# Fitting an antibody to a Methylobacterium DUF6894 protein

A glutamate in an acidic loop, met by three basic antibody side chains, marks this site on a DUF6894 family protein from an unclassified Methylobacterium. Helix and strand residues complete the surface facing our binder, an antibody Fv.

Target: MPLYFFDVYDGIMQLDEEGTECADLQAARLVAKQLLPNIARDELSQSADSHIYAVVVSDADHCPVYTVSLTVIGLWIIR

Starting design: VH: EVQLVESGGGLVQPGGSLRLSCAASGFSLIVYYIHWVRQSPGKGLEWVARINDVLGKIRYADSVKGRFTISADTSKNTAYLQMNSLRAEDTAIYYCSRRWITPRSPLDYWGQGTLVTVSS VL: DIQMTQSPILLSASVGDRVTITCRASQDISSDLAWYQQRTNGSPRLLIYSASTLQSGVPSRFSGSRSGTDFTLTISSLQPEDEADYYCQQNYSTYLTFGAGTKVEIK

A model of the two together, with the target as the first chain:
């Protein structure tokens, strides 16, 4: 099975040095989409009003092939 | 609140088997590794195994490879350690602990431990 | 395997003393070292990670430093509740290893 790398971005890129075997890019895409909401949920305790979370999927040559992100924007509703 | 609760320890004869459970709450196993670390008077703290089920990343210490099997059920937020062919030197308190999914993150929460005694 | 040599094995000190525990790695591990506290009948508790970063909720009297492959845990003013065993652990490798531990006793 092909090897894919799942880097986590939270203002700083945290590189996946081991990689994970996935059947194909669609399988790797689904893994990334499963990780992202759970990363955001665990990180929201920091109370940041503006933040981006991302997972970047790279192939065996370390070339990025897919990314998914969530953006948090907190705004006071005061005129 | 983050909690890890180990269970399944007990007294077993050499060559026997036990299955340990690590029930997690307050966080999802999806974005953490679960590690098993054991503690004995003779060897102190000794890392045993780790898993992240979503990424399919499993590792064993050489001392347990082939005898122990780590697994996880993310739908129950629980990890397991199946211990077969137990030896006297496997006698220890077994802790489960978590670390964040990124490389080189620390073991930031530990359970209370469960005692495994392997004795005739 | 990366060996972690921890010293001293036993340290006896008075409340208010500055306490220093050292840990040496058998090879370069960058700053990928953590310190844990374990009180009698307790589980390990993370104090310091990445050699010098204080874990949330840990008192500021604890600090860590690195010089090459030598790592130091310092308690600036020892408190009665700091009586415990202390362990270093490298997480540079996916095969984690721990130091043998240091017992800190209050005189």
């Amino acid at each position: 099975m092909p090897l894919y790398f799942f880097d986590v971005y939270d203002g700083i890129m945290q590189l996946d040095e081991e990689g994970t075997e996935c059947a194909d890019l669609q399988a790797a895409r689904l893994v990334a989409k499963q990780l992202l909401p759970n990363i955001a949920r665990d990180e929201l305790s920091q109370s940041a009003d503006s933040h981006i979370y991302a997972v970047v999927v790279s192939d065996a040559d370390h070339c990025p092939v897919y990314t998914v992100s969530l953006t948090v924007i907190g705004l006071w509703i005061i005129r | 609140e983050v909690q890890l609760v180990e269970s399944g320890g007990g007294l077993v004869q050499p060559g026997g088997s036990l299955r340990l459970s690590c029930a997690a709450s307050g966080f999802s196993l999806i974005v953490y590794y679960i590690h098993w670390v054991r503690q004995s008077p003779g060897k102190g703290l000794e890392w045993v195994a780790r898993i992240n089920d979503v990424l399919g990343k499993i590792r064993y210490a050489d001392s347990v490879k082939g005898r122990f099997t780590i697994s996880a059920d993310t739908s129950k937020n629980t990890a397991y350690l199946q211990m077969n062919s137990l030896r006297a030197e496997d006698t220890a308190i077994y802790y489960c602990s978590r670390r964040w999914i990124t490389p080189r993150s620390p073991l930031d929460y530990w359970g209370q431990g469960t005692l495994v005694t392997v004795s005739s | 395997d990366i060996q972690m040599t921890q010293s001293p094995i036993l340290l006896s000190a008075s409340v208010g003393d500055r306490v220093t525990i050292t840990c040496r790695a058998s090879q370069d591990i960058s700053s990928d070292l953590a310190w844990y506290q374990q009180r009698t009948n307790g589980s390990p508790r993370l104090l310091i990670y990445s050699a010098s970063t204080l874990q949330s909720g840990v008192p500021s009297r604890f600090s860590g430093s690195r010089s090459g492959t030598d790592f130091t845990l310092t308690i600036s003013s020892l408190q009665p509740e700091d009586e415990a065993d202390y362990y270093c652990q490298q997480n540079y490798s996916t095969y984690l290893t721990f130091g043998a531990g240091t017992k800190v006793e209050i005189k």

All structures and binding effects here are computed, not measured, and may be mistaken. Each step alters the template, meaning the best design so far. Antibody residues are marked heavy or light and numbered sequentially along each chain.

## Step 1: heavy L55Y

Q: Heavy L55, in CDR-H2, rests against target F6 and T20, with a backbone hydrogen bond to T20. If built, would L55Y outbind the template?

A: Probably not; it is predicted to fall far short. No reliable complex emerges, perhaps because the tyrosine ring is too bulky here.

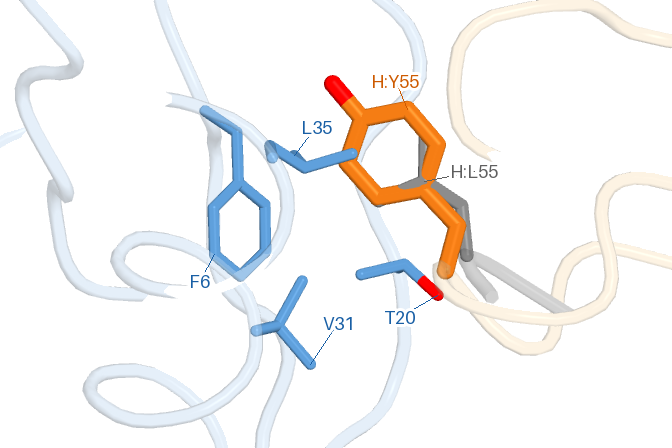
Heavy L55Y, old side chain gray and new orange, with target F6, T20, V31 and L35 in blue. Dashes in these pictures mark polar contacts in a single prediction; the discussion ignores those that don't recur across predictions.

## Step 2: heavy S28W

Q: Heavy S28, in CDR-H1, grazes target N38 and R41. Would dropping S28W from the panel mean missing a better binder?

A: No, predicted binding declines sharply. The antibody's placement becomes uncertain; a lightly engaged position may still lack room for tryptophan.

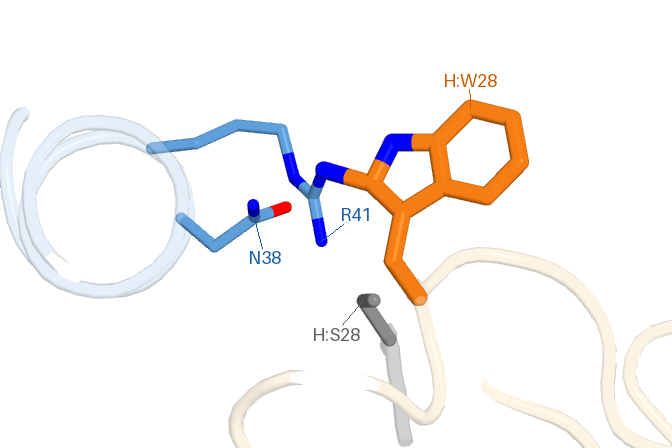
Heavy S28W with target N38 and R41.

## Step 3: heavy I30G and light T53N

Q: Heavy I30, in CDR-H1, lies against the helical target residues Q34, L35 and N38; light T53, in CDR-L2, has no lasting contact. True or false: heavy I30G with light T53N would favor binding.

A: False; predicted binding is far worse, with no dependable pose. Losing isoleucine's packing is a plausible cause, but the substitutions are not separated.

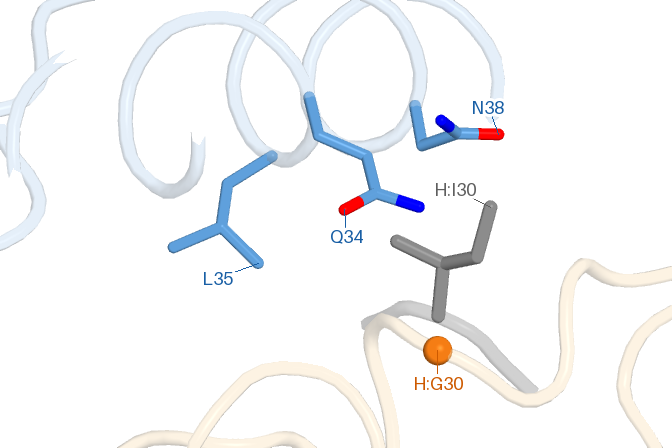
Heavy I30G, overlaid on the earlier pose, with target Q34, L35 and N38.

## Step 4: heavy R99Q and R104H

Q: In CDR-H3, heavy R99 has no lasting target contact, while heavy R104 forms a salt bridge with target E17. With R99Q and R104H as the only differences, would binding remain the same?

A: No, it is predicted to increase greatly, and both enter the template. Heavy H104 hydrogen-bonds to target E17 and presses against it, and heavy P103 now meets E17 too. Heavy Q99 stays unengaged, and heavy K57 loses its salt bridge to target E18. The compact ring may fit this loop better, though either substitution could be responsible.

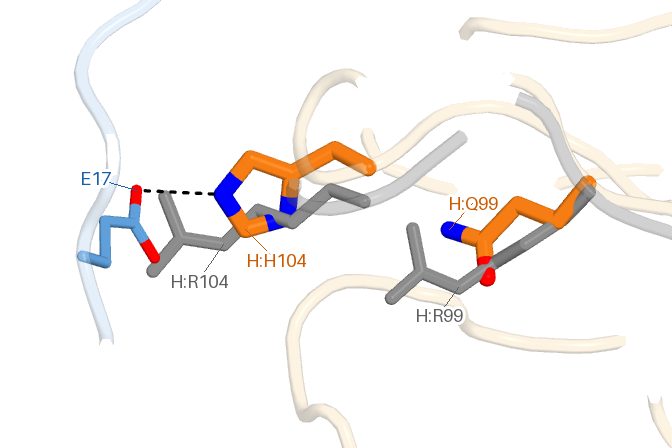
Heavy R99Q and R104H with target E17.

## Step 5: heavy I30N

Q: Heavy I30 now leans on target N38. Assuming I30N were built, would it beat the template?

A: Probably not; expected binding is far weaker, and the docking is unresolved. Asparagine is similar in size but polar, suggesting that nonpolar surface matters here.

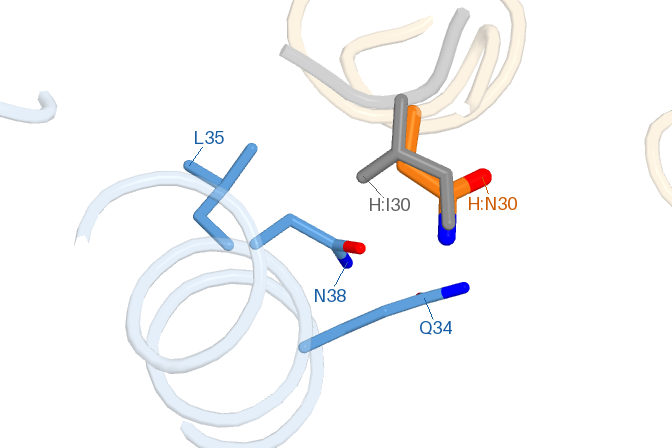
Heavy I30N with target Q34, L35 and N38.

## Step 6: heavy I30G and V54I

Q: Heavy I30 touches target N38, and heavy V54, in CDR-H2, touches target Q34. Would skipping I30G with V54I cost us a better binder?

A: No, predicted binding drops steeply, leaving no trustworthy pose. Glycine may remove packing and loosen the loop, although the pair shares this result.

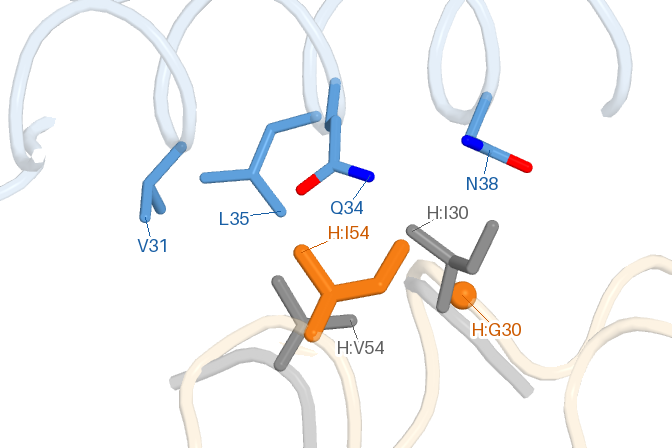
Heavy I30G and V54I with target V31, Q34, L35 and N38.

## Step 7: heavy R50K and R59L

Q: Heavy R50 and R59, in CDR-H2, both form salt bridges with target E18. True or false: R50K with R59L would favor binding.

A: False; they are predicted to disfavor it strongly, and no clear complex forms. Lysine keeps the charge with less reach and leucine removes it, so either could weaken the hold on target E18.

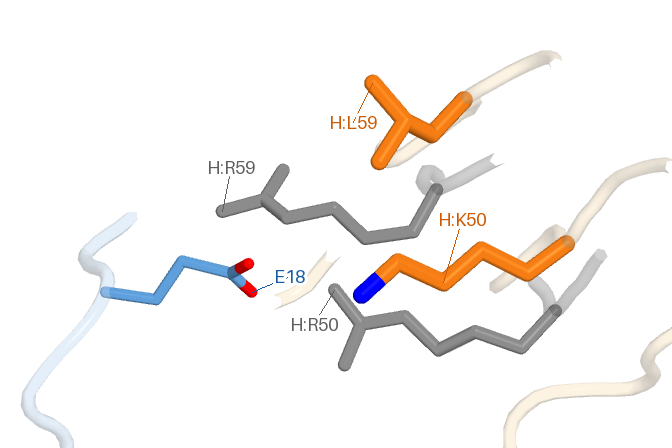
Heavy R50K and R59L with target E18.

## Step 8: heavy I30G and H104R

Q: Heavy I30 meets target N38, while heavy H104 touches and hydrogen-bonds to target E17. Would I30G with H104R leave binding unchanged?

A: No, computed binding decreases greatly, with no settled placement. Both helix and loop contacts may suffer, in proportions we cannot tell.

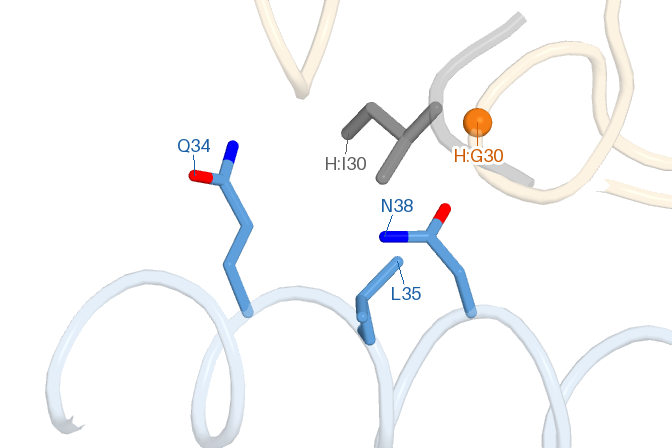
Heavy I30G with target Q34, L35 and N38.

## Step 9: heavy H104N

Q: Heavy H104 holds target E17 through packing and a hydrogen bond. Would an H104N variant outbind the template?

A: Probably not; it is predicted to fall short. Heavy N104 makes no persistent contact, and heavy P103 also loses target E17. Asparagine can donate hydrogen bonds, but probably lacks the ring's reach and surface.

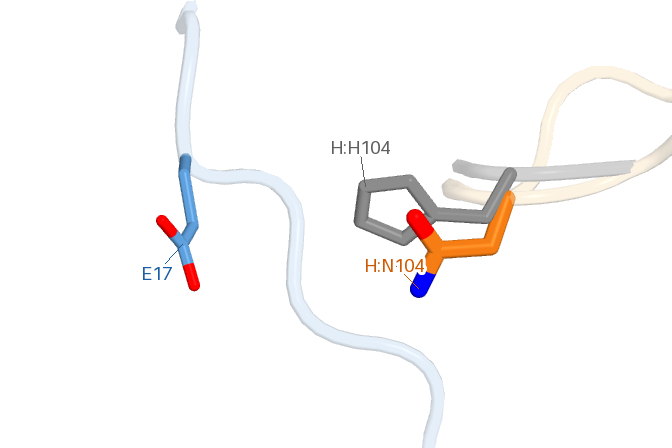
Heavy H104N with target E17.

## Step 10: heavy K57R

Q: Heavy K57, in CDR-H2, forms a salt bridge with target D16 and lies against E18. Would leaving out K57R mean missing a better binder?

A: Yes, predicted binding improves, and it joins the template. Arginine keeps both contacts, rests on target G19, and hydrogen-bonds to the G19 backbone and to T20. Elsewhere, heavy S28 and T102 gain hydrogen bonds to target N38 and Q14, respectively. With several donors, the guanidinium group probably engages more of this loop than lysine's single amine can.

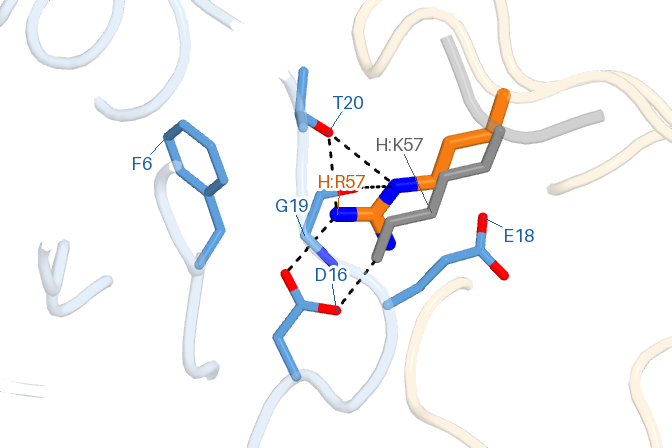
Heavy K57R with target D16, E18, G19 and T20.

## Step 11: heavy I101L and H104D

Q: Heavy I101, in CDR-H3, brushes target V8 and L35, and heavy H104 holds target E17. True or false: I101L with H104D would favor binding.

A: False; modelled binding is far weaker. Heavy L101 only skims target L35, heavy D104 and P103 lose target E17, and heavy T102 loses target V8. New contacts, heavy S28 packing with target N38 and heavy W100 hydrogen-bonding to target Q14, do not compensate. The acidic loop may repel aspartate, though leucine could contribute.

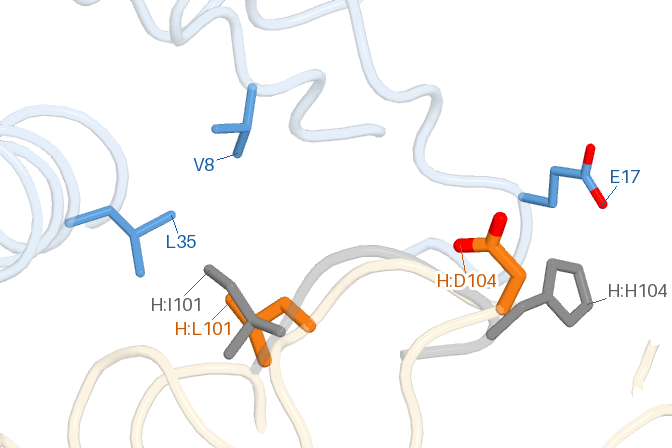
Heavy I101L and H104D with target V8, E17 and L35.

## Step 12: heavy I30Y and V31M

Q: Heavy I30 covers target Q34, L35 and N38; heavy V31 covers target L35, N38 and I39. With only I30Y and V31M changed, would binding hold steady?

A: No, a large decrease is predicted. Tyrosine loses target L35, while methionine keeps valine's partners. That modest change does not fully explain the decline.

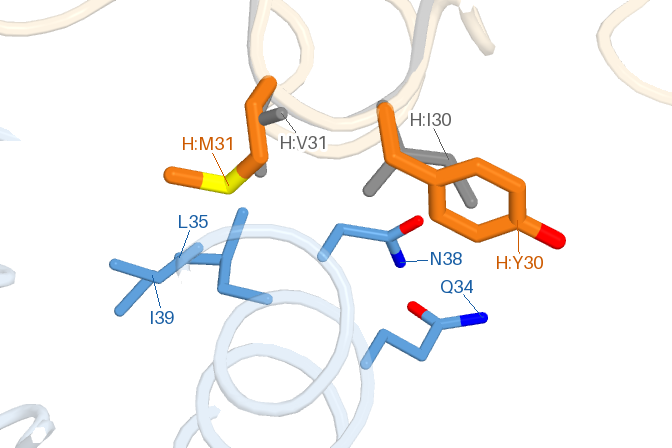
Heavy I30Y and V31M with target Q34, L35, N38 and I39.

## Step 13: heavy W100L and H104K

Q: Heavy W100, in CDR-H3, sits against target I39, and heavy H104 against target E17. Would W100L with H104K beat the template?

A: Probably not; predicted binding is weaker. Leucine merely grazes target E43, and lysine finds no stable partner. Heavy I101 replaces heavy I30 against target L35 and heavy P103 gains target Q14, but heavy S28 and T102 lose their hydrogen bonds. Losing either ring could be the cause.

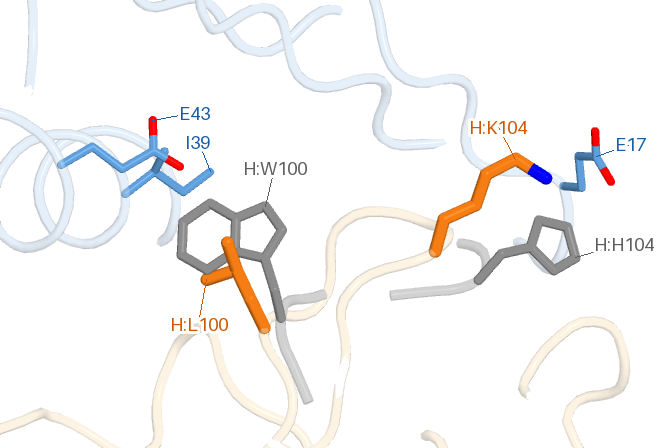
Heavy W100L and H104K with target E17, I39 and E43.

## Step 14: heavy V54I

Q: Heavy V54 rests on target Q34. Would dropping V54I mean overlooking a better binder?

A: No, predicted binding is about the same, so valine stays. Isoleucine lightly touches target V31, Q34 and L35; the extra carbon seems tolerated without adding useful packing.

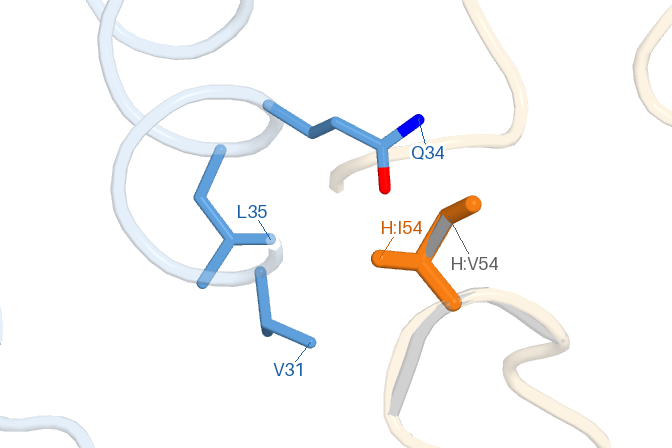
Heavy V54I with target V31, Q34 and L35.

## Step 15: heavy I30R and V54I

Q: Heavy I30 contacts target Q34, L35 and N38, and heavy V54 contacts target Q34. True or false: I30R with V54I would favor binding.

A: False; predicted binding is far worse. Heavy R30 keeps only target N38, while heavy I54 meets target Q34 and L35. Since V54I alone is neutral, arginine is the likelier cause, perhaps too long and charged for this patch.

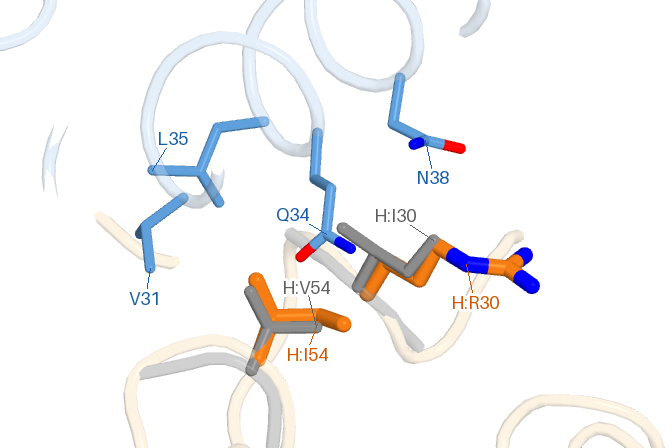
Heavy I30R and V54I with target V31, Q34, L35 and N38.

## Step 16: heavy R57S

Q: Heavy R57 engages target D16, E18, G19 and T20. If R57S were the only difference, would binding remain the same?

A: No, it is expected to fall sharply, and the pose becomes uncertain. Short, uncharged serine cannot form the salt bridge and probably cannot span the loop.

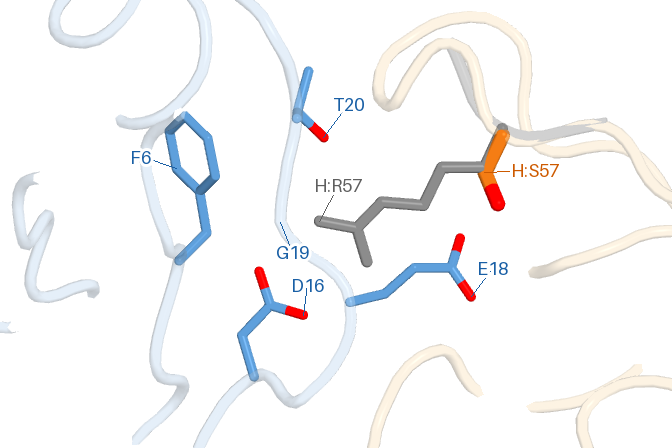
Heavy R57S, overlaid on the earlier pose, with target D16, E18, G19 and T20.

## Step 17: heavy L55Y

Q: Heavy L55 still meets target F6 and keeps its backbone hydrogen bond to T20. Built on the current template, would L55Y bind better?

A: Probably not; it is again predicted to fall far short, without a credible complex. The intervening substitutions apparently make tyrosine no easier to accommodate.

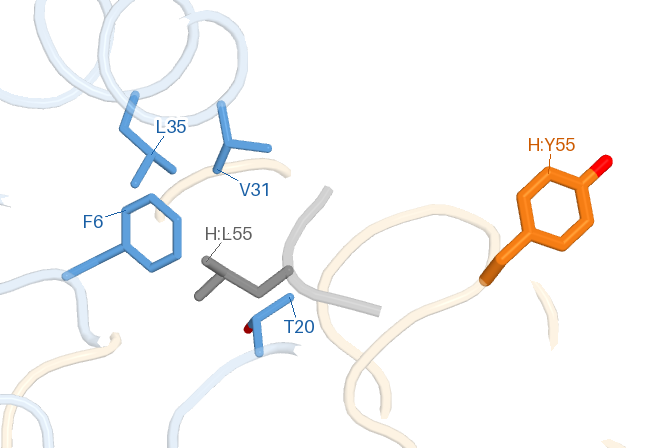
Heavy L55Y, overlaid on the earlier pose, with target F6, T20, V31 and L35.

## Step 18: heavy L55T

Q: Given those same contacts of heavy L55 with target F6 and T20, would omitting L55T mean missing a better binder?

A: No, predicted binding declines steeply, and no pose is convincing. Threonine may be too short and polar to cover target F6. Together with tyrosine, it suggests a need for leucine's size and hydrophobicity.

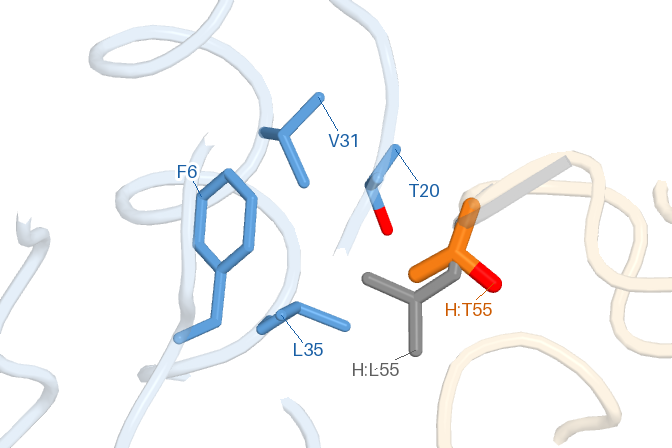
Heavy L55T with target F6, T20, V31 and L35.

## The resulting design

The best design carries heavy K57R, R99Q and R104H. It is predicted to bind far better than the start, with a confidently modelled interface.

Final design: VH: EVQLVESGGGLVQPGGSLRLSCAASGFSLIVYYIHWVRQSPGKGLEWVARINDVLGRIRYADSVKGRFTISADTSKNTAYLQMNSLRAEDTAIYYCSRQWITPHSPLDYWGQGTLVTVSS VL: DIQMTQSPILLSASVGDRVTITCRASQDISSDLAWYQQRTNGSPRLLIYSASTLQSGVPSRFSGSRSGTDFTLTISSLQPEDEADYYCQQNYSTYLTFGAGTKVEIK

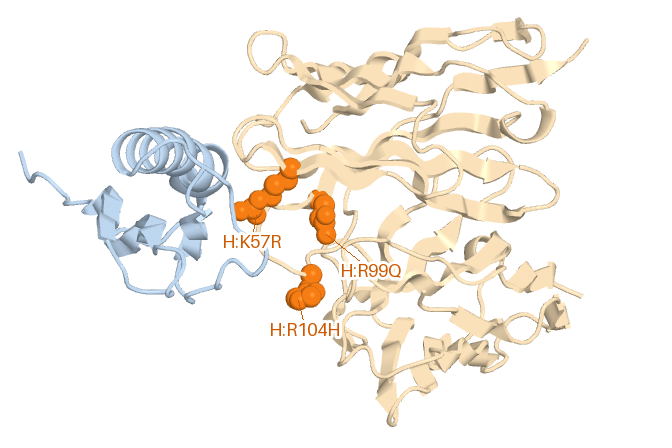
The final complex, target pale blue and binder pale orange, with changed side chains as orange spheres.

## What this target wants

The predictions favor a heavy-chain interface with two kinds of chemistry. At the acidic loop, they favor arginine at heavy 57 for target D16, G19 and T20, histidine at heavy 104 for target E17, and keeping heavy R50, which pairs with target E18, together with heavy R59. Heavy Q99 belongs to this design but is never tested alone.

On the helix and strand, they favor well-fitted nonpolar side chains: leucine at heavy 55 against target F6, isoleucine at heavy 30 against target Q34, L35 and N38, and valine or isoleucine at heavy 54. Heavy V31 and W100 cover target I39, though their individual worth is unresolved.

They disfavor tryptophan at heavy 28, tyrosine or threonine at heavy 55, and serine at heavy 57. Every variant replacing heavy I30 or H104 is also predicted to bind worse, although most carry a second substitution.